# Substitutions in a minibinder against a Bacillaceae sporulation protein

The starting design is a 68-residue minibinder that lays two helices and their connecting loop against a sporulation protein from Bacillaceae. All structures and binding changes described here are computational predictions, not observations.

Target: MTNRRHASYLLIFSICVFLAGCAKETPNSRWSMLKRINPAPIALYTETDGNQEKLVEGIKEETNTISSIYDVAVIKGKKDTLVAYKVKQMARFKMKSIEKELTKKLEAKYPDERFTVSSDFKIFLETIRLWDNIQKPDYSKEKADKRLKEIIQLNNELT

Starting design: SLEEFIEELRDYLATLREYKPYFEKLRAKSAGSGYGDSPYLNAYYREFMAEYEEFEEMLAMSEAEAAA

In silico complex, binder last:
Amino acid sequence: MTNRRHASYLLIFSICVFLAGCAKETPNSRWSMLKRINPAPIALYTETDGNQEKLVEGIKEETNTISSIYDVAVIKGKKDTLVAYKVKQMARFKMKSIEKELTKKLEAKYPDERFTVSSDFKIFLETIRLWDNIQKPDYSKEKADKRLKEIIQLNNELT
Amino acid sequence: SLEEFIEELRDYLATLREYKPYFEKLRAKSAGSGYGDSPYLNAYYREFMAEYEEFEEMLAMSEAEAAA
Repeated sequence: MTNRRHASYLLIFSICVFLAGCAKETPNSRWSMLKRINPAPIALYTETDGNQEKLVEGIKEETNTISSIYDVAVIKGKKDTLVAYKVKQMARFKMKSIEKELTKKLEAKYPDERFTVSSDFKIFLETIRLWDNIQKPDYSKEKADKRLKEIIQLNNELT
Repeated sequence: SLEEFIEELRDYLATLREYKPYFEKLRAKSAGSGYGDSPYLNAYYREFMAEYEEFEEMLAMSEAEAAA
């Protein structure tokens, strides 16, 4: 039924609704940038005691205690843990302080773990792509750990 | 005001335009990888493009209204 011209009329109507304030949020959060993915955290190397699974669940829970963060992807390899996250649009001016707060919290609670934390959207997309691949039976732990290190290196080059 | 709305919309779209080619490159890498599809990445891309296209049209219409 609907074509691109009818979709354009819906967009005009949406502008009027936004101007009238029907979908209006607080002044600092006009638009949500994208749907929350909320991927289950992954430890690539696990043992029968379940400790690595509890660890990555705890890391995700600790990250979510920061109210400006609304989506988190956690992948732990052999040595490194990548914590890629999205911040609410209204918090974009505080990205560096959020990063410092998260790093401090994680290192205080998990002093034996090595963290890379990132709010960079490209890193988040890379992390989701790796997460998808890890679900596949022919994608080895070794390949995933190598790719995780590559994503961490990419993050260091982007920051 | 309409002008303020347009400026906020331009700012948001500039952010989306910066991310769009990277997203497309990453999807192309996933399609050609030999490991099959990337379902969460693809679902996310569809949402990204729907939002991007919606806001591009919204900006065009808002600018036309401001010029009238």

On the binder's first helix, Tyr19, Tyr22, Phe23 and Leu26 cover the target helix that runs from Phe121 through Arg129. The binder's loop hydrogen-bonds through its backbone to target Lys136, and Tyr44 on the second helix sits in a hydrophobic patch. Toward the binder's termini, both helices gather around target Trp31. Each mutant is compared with its parent, the best design so far.

## L26F and M58L

Binder Leu26 rests on target Leu125, Glu126 and Arg129, while Met58 has no steady partner. The mutant's predicted interaction loses strength against the parent. It cannot be placed reliably on the target, but a rigid phenyl ring may fit poorly where leucine sits.

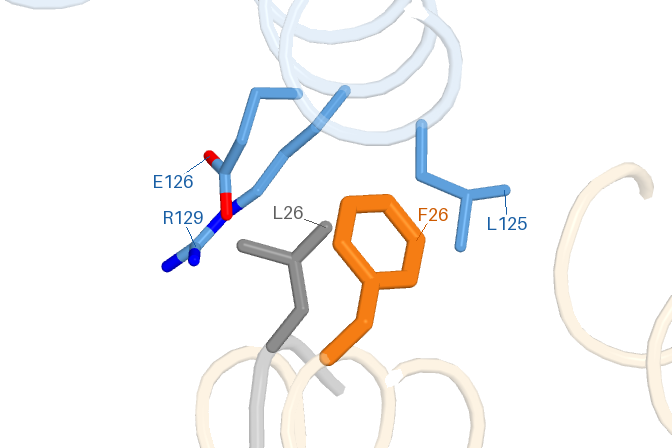
L26F beside target Leu125, Glu126 and Arg129, with the old side chain gray, the new one orange and target residues blue. The close-ups each come from a single predicted structure, whose polar contacts are dashed; the text follows the consensus of the predictions, so the two can differ.

## E8N and Y22D

Binder Glu8 touches target Trp31, and Tyr22 lies against target Lys122 while hydrogen-bonding to Glu126. These substitutions produce looser predicted binding and an uncertain pose. Aspartate would remove the ring and bring negative charge toward target Glu126.

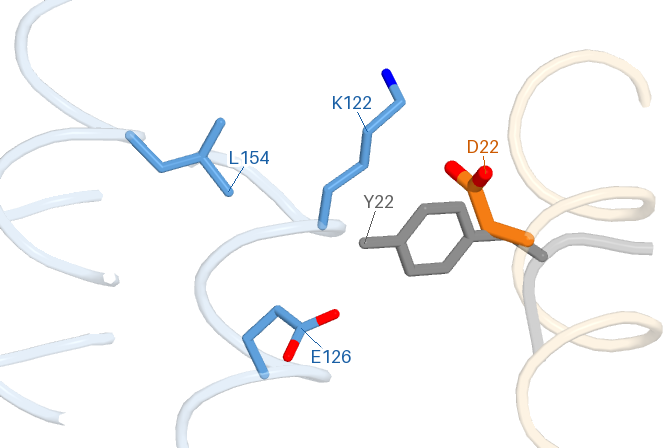
Y22D with target Lys122, Glu126 and Leu154.

## Y12F and Y35E

Binder Tyr12 contacts target Trp31, and loop residue Tyr35 leans on target Asp138, Tyr139 and Lys143. What the pair produces is weaker computed binding, without a dependable structure. Glutamate probably sacrifices aromatic packing and may repel target Asp138.

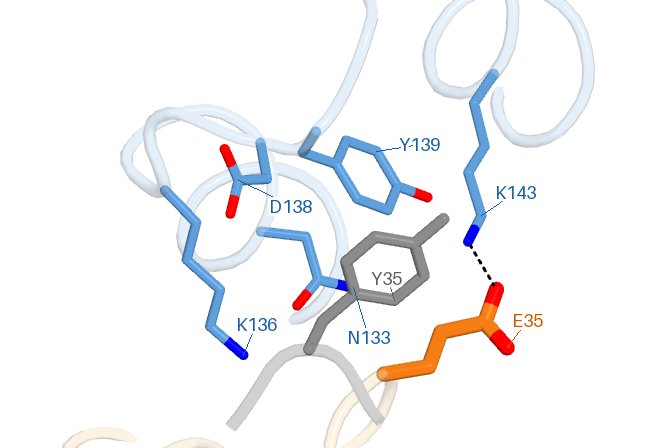
Y35E near target Lys136, Asp138, Tyr139 and Lys143.

## S30N, S38N, P39H and Y44W

Binder Ser30 hydrogen-bonds to target Arg129, while Ser38 and Pro39 meet target Asp132. Binder Tyr44 nestles among target Leu34, Ile37, Phe121, Phe124 and Leu125 and hydrogen-bonds to Lys86. The mutant is predicted to grip less firmly. Its contacts are unresolved, but every replacement is larger, so crowding is plausible.

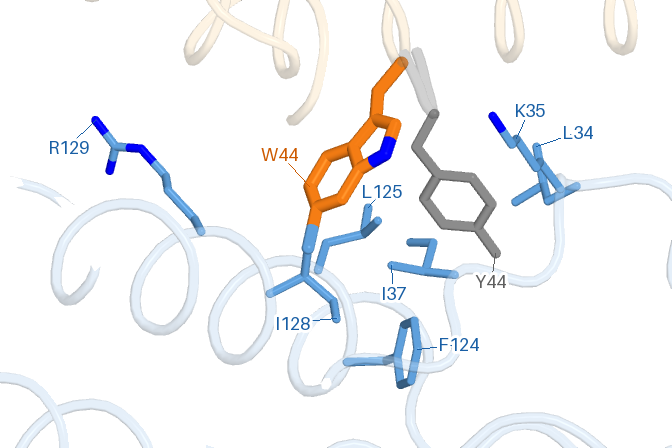
Y44W among target Leu34, Ile37, Phe124 and Leu125.

## L2Y, S33Y, Y35K and E51G

Of these binder positions, only Tyr35 makes substantial contact, around target Asp138. The modelled interaction loses strength, and no clear pose emerges. Lysine may replace the ring poorly, especially near target Lys136 and Lys143, and glycine could destabilize the binder's second helix.

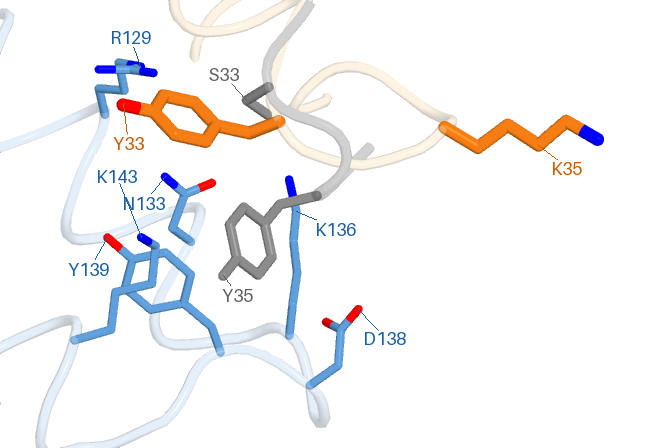
Y35K and S33Y, overlaid on the parent's pose, with target Arg129, Lys136 and Lys143.

## L26N and M61V

Binder Leu26 covers target Leu125, whereas Met61 makes no lasting contact. Compared with the parent, the substitutions give looser predicted binding. The geometry is uncertain, but polar asparagine is probably a poor partner for the target's leucine.

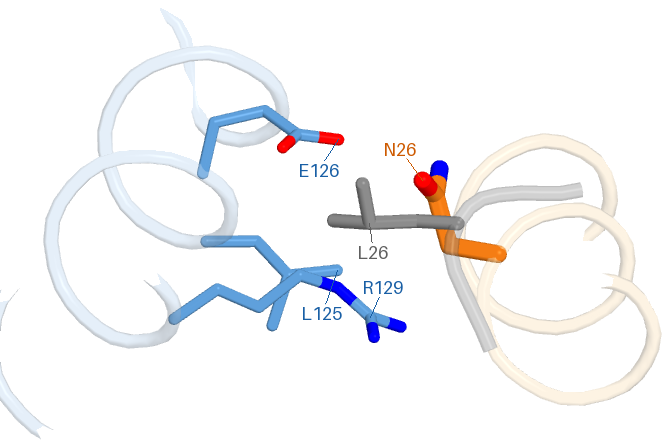
L26N facing target Leu125, Glu126 and Arg129.

## Y35F, E47Q, F55M and E57Q

Binder Tyr35, Glu47 and Phe55 touch target Asp138, Lys35 and Trp31, respectively, and Glu57 has no regular partner. The predicted result is weaker binding. Without a reliable pose, the losses of a hydroxyl, a ring and negative charge are all possible causes.

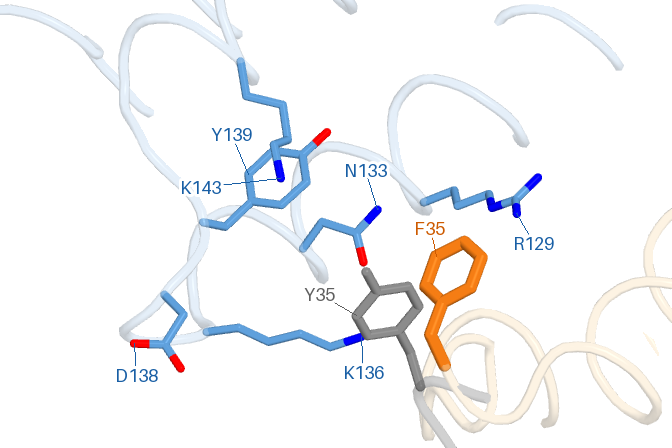
Y35F beside target Lys136, Asp138, Tyr139 and Lys143.

## L41Q, E54R, E57D and M61R

Binder Leu41 presses on target Arg129, and its backbone hydrogen-bonds to Asp132. The other positions lack steady contacts. This mutant is expected to hold the target less firmly, and its placement is unclear. Glutamine may weaken nonpolar packing, while added arginines may suit this lysine- and arginine-rich surface poorly.

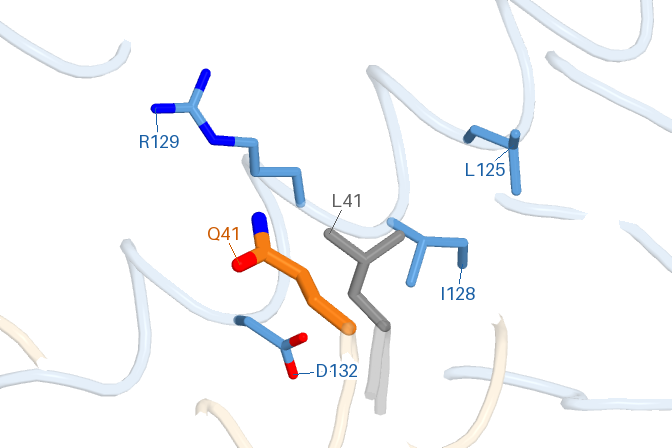
L41Q, overlaid on the parent's pose, with target Ile128, Arg129 and Asp132.

## Y19D and M61A

Binder Tyr19 lies against target Phe121, and Met61 is unengaged. The computed interaction is weaker than the parent's, with no settled pose. A charged carboxylate may be costly beside the target's phenyl ring, even with Lys122 nearby.

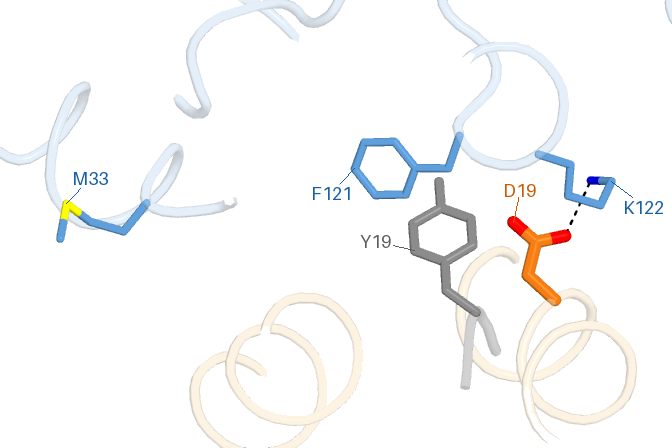
Y19D with target Met33, Phe121 and Lys122.

## Y44K and E47Q

Binder Tyr44 fills the patch around target Ile37 and Phe124, and Glu47 touches target Lys35. The substitutions loosen predicted binding. New contacts cannot be assigned, but putting a charged lysine among hydrophobic residues is a likely penalty.

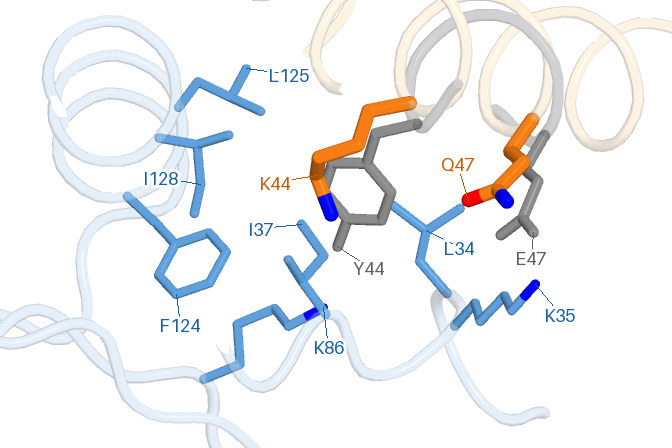
Y44K and E47Q, overlaid on the parent's pose, with target Lys35, Ile37, Lys86 and Phe124.

## D37I and S62T

The backbone of binder Asp37 hydrogen-bonds to target Lys136, while Ser62 has no stable contact. What follows is weaker modelled binding and an ill-defined complex. Branched isoleucine may disfavor the loop shape that presents this backbone.

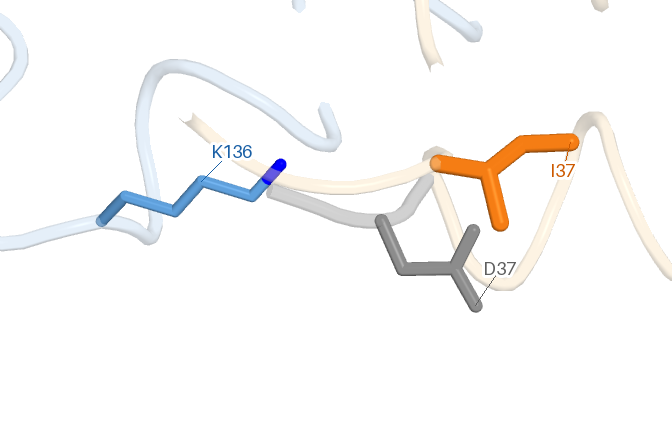
D37I, overlaid on the parent's pose, with target Lys136.

## L2V, Y19R, K29I and E57D

Binder Tyr19 contacts target Phe121, Lys29 grazes target Arg129, and the other positions are unengaged. The mutant's predicted grip is less firm than the parent's. Its pose is doubtful, though the new arginine could be repelled by target Lys122.

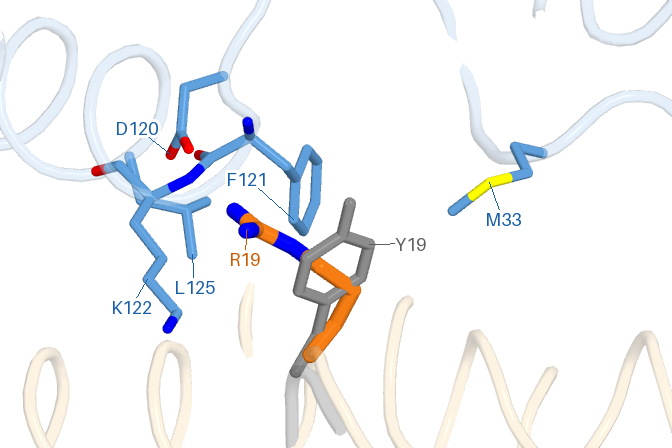
Y19R, overlaid on the parent's pose, with target Asp120, Phe121 and Lys122.

## Y22W and S30E

Binder Tyr22 and Ser30 hydrogen-bond to target Glu126 and Arg129, respectively. The predicted interaction loses strength, leaving the starting design as parent. No reliable contacts emerge, but tryptophan is bulkier and lacks the hydroxyl, so it may fail to reproduce tyrosine's bond.

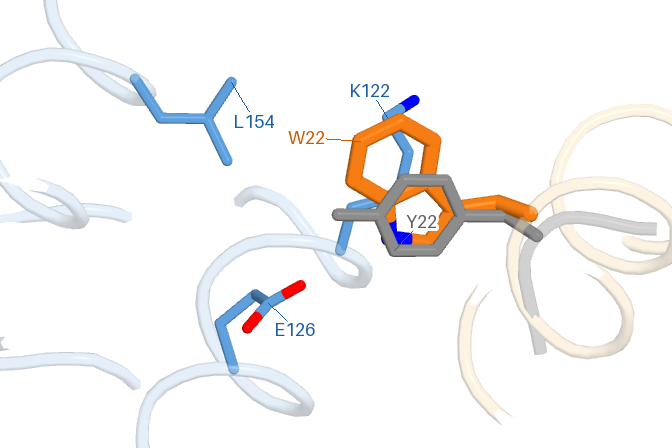
Y22W near target Lys122, Glu126 and Leu154.

## K29E and E47D

Binder Lys29 brushes the like-charged target Arg129, and Glu47 rests on target Lys35. These substitutions produce tighter predicted binding, and the mutant becomes the parent. Binder Glu29 forms a salt bridge with target Arg129, which loses its hydrogen bond to Ser30, while Asp47 keeps the existing contact. The charge reversal is the likelier contributor, although it is not tested alone.

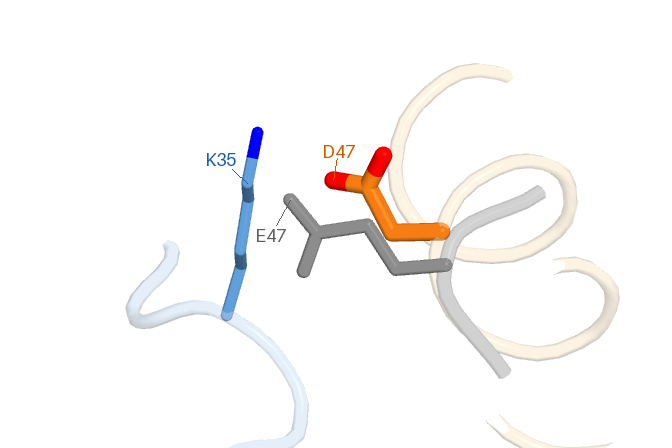
E47D beside target Lys35.

## S38N, Y40L, Y44K and M61E

Binder Ser38 touches target Asp132, Tyr40 covers target Ile37, Pro39 and Trp131, and Tyr44 occupies the hydrophobic patch. Met61 remains free. The outcome is far weaker predicted binding, with no trustworthy pose. Lysine in the patch is again a plausible cause, though the accompanying substitutions may contribute.

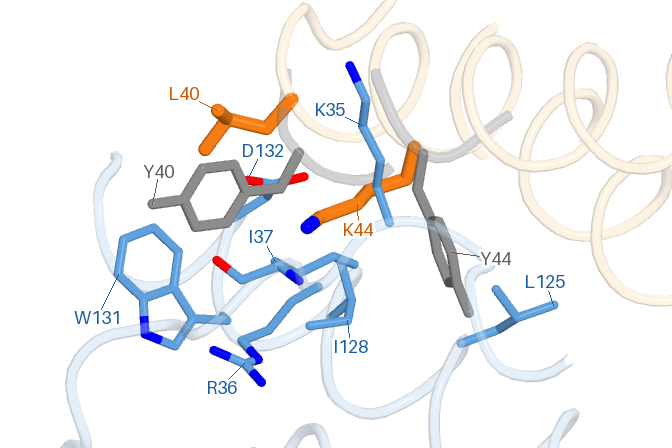
Y44K and Y40L, overlaid on the parent's pose, with target Ile37, Leu125, Ile128 and Trp131.

## Y22D, L26A, Y35I and P39N

Binder Tyr22 and Leu26 meet the target helix around Glu126, Tyr35 lies by target Asp138, and Pro39 touches target Asp132. The mutant is predicted to grip far less firmly. Its arrangement is unresolved, but it probably gives up packing along both the first helix and the loop.

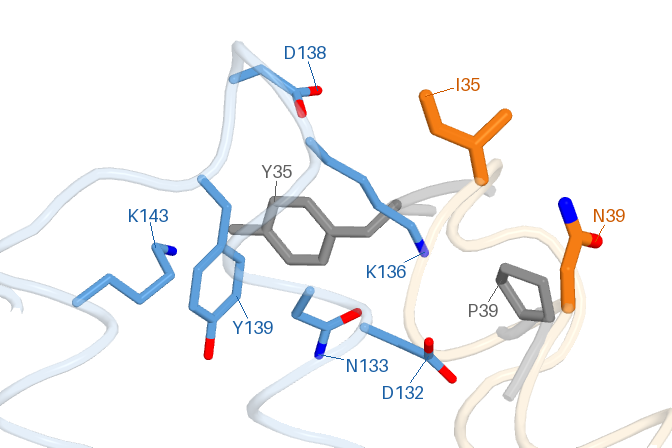
Y35I and P39N, overlaid on the parent's pose, with target Asp132, Lys136 and Asp138.

## E8Y, R27L, Y40I and D47E

Binder Glu8 forms a salt bridge with target Lys24, and Arg27 has no steady partner. Binder Tyr40 lies on target Ile37, Pro39 and Trp131, with a backbone hydrogen bond to Asp132, and Asp47 touches target Lys35. The predicted interaction gains greatly in strength, and all four substitutions are carried forward.

The binder shifts its position. Its Tyr8 hydrogen-bonds to target Gln89, and Ile40 loses the backbone bond but extends its packing to target Ile128 and Asp132. Restored Glu47 forms salt bridges with target Lys35 and Lys86, despite approaching the like-charged Asp71. Leu27 stays unengaged. Elsewhere, binder Glu18 pairs with target Lys122, while Phe5 and Leu9 leave target Trp31.

Compact isoleucine may seat the second helix better, and glutamate may reach lysines that aspartate cannot, but no single substitution can be credited.

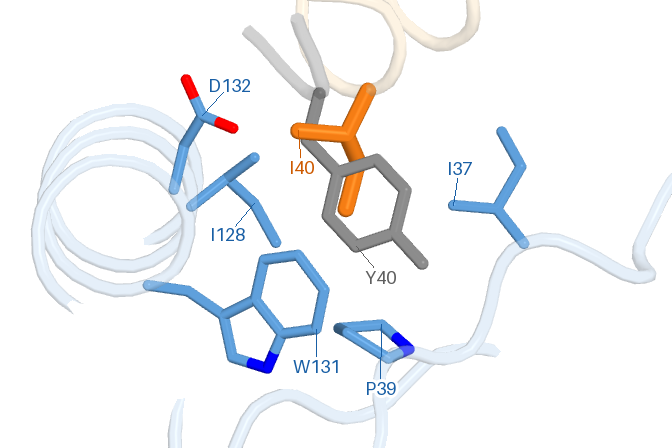
Y40I among target Ile37, Pro39, Ile128, Trp131 and Asp132.

## Y19N and M61E

Binder Tyr19 now rests on target Phe121 and Lys122, and Met61 only skims target Leu11. The pair produces tighter computed binding and is retained. The pose shifts again, with binder Asn19 still against target Phe121 and now hydrogen-bonded to Lys122. A neutral amide may supply that bond without the charge of aspartate or arginine, although those were tried in a different parent. Binder Glu61 makes no steady contact, but its charge could also help.

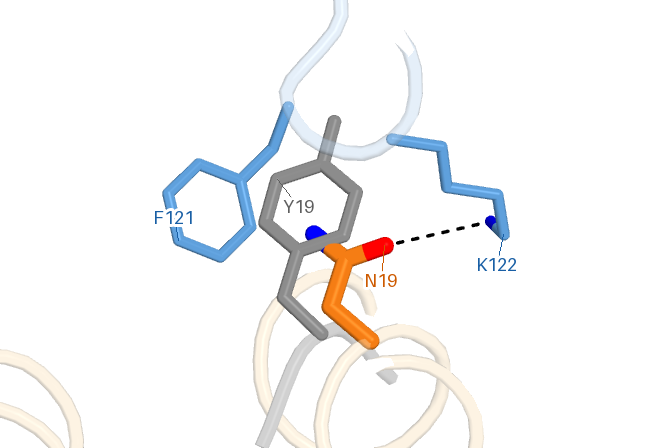
Y19N with target Phe121 and Lys122.

## Y35H, E54H, F55P and E61R

Binder Tyr35 touches target Lys136 and hydrogen-bonds to Asp138. Binder Glu54 forms a salt bridge with target Arg30, Phe55 meets target Gln89, and Glu61 is free. What these substitutions produce is weaker predicted binding, so the parent stands.

Binder His35 keeps the packing but not the hydrogen bond, His54 scarcely reaches target Arg30, and Arg61 finds no partner. Pro55 still touches target Gln89 but may distort its own helix. Binder Glu51 loses a hydrogen bond to target Gln89, and Leu41 leaves target Arg129. These losses apparently outweigh new contacts of binder Tyr8 and Ala43 with target Arg92 and Ile37, respectively.

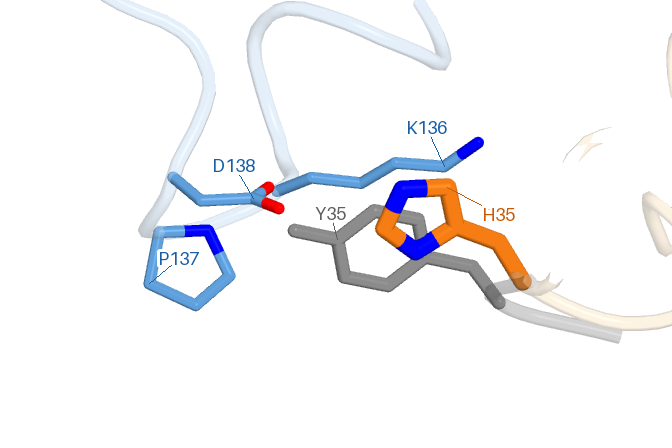
Y35H beside target Lys136, Pro137 and Asp138.

## E8Y, Y19N, R27L, K29E, Y40I and M61E together

The best design carries these six substitutions, has a confidently modelled interface and is predicted to bind far more strongly than the start.

Final design: SLEEFIEYLRDYLATLRENKPYFEKLLAESAGSGYGDSPILNAYYREFMAEYEEFEEMLAESEAEAAA

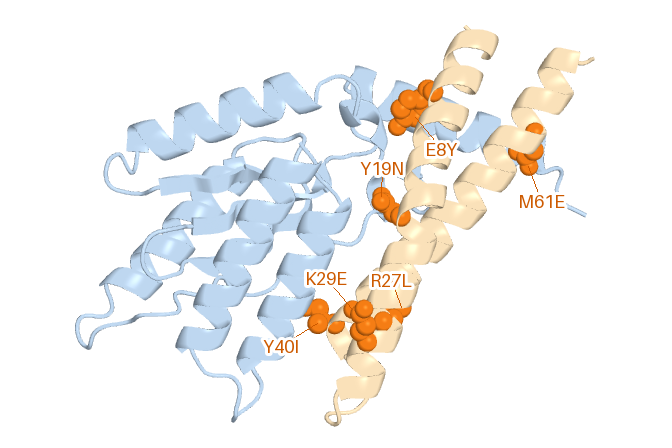
The whole final complex, with the target pale blue, the binder pale orange and side chains that differ from the start as orange spheres.

The predictions favor a hydrophobic center, with binder Phe23, Leu26, Ile40, Leu41, Tyr44 and Phe48 covering target Ile37, Phe121, Phe124, Leu125, Ile128 and Trp131. Aliphatic side chains suit binder positions 26, 40 and 41. Tyrosine suits 22, 35 and 44, where it both packs and hydrogen-bonds, reaching target Glu126, Asp138 and Asp71, respectively.

Around that center they favor binder glutamates at 18, 29, 47 and 54, paired with target Lys122, Arg129, Lys86 and Arg30. Hydrogen bonds from binder Asn19 to target Lys122, and from Tyr8 and Glu51 to target Gln89, complete the rim.

Because every mutant combines substitutions, the cautions are inferences. The predictions disfavor charge at binder positions 19, 22, 35 and 44, polar replacements for Leu26 or Leu41, large size changes at 22 or 26, isoleucine at loop position 37, and glycine or proline in the middle of the second helix.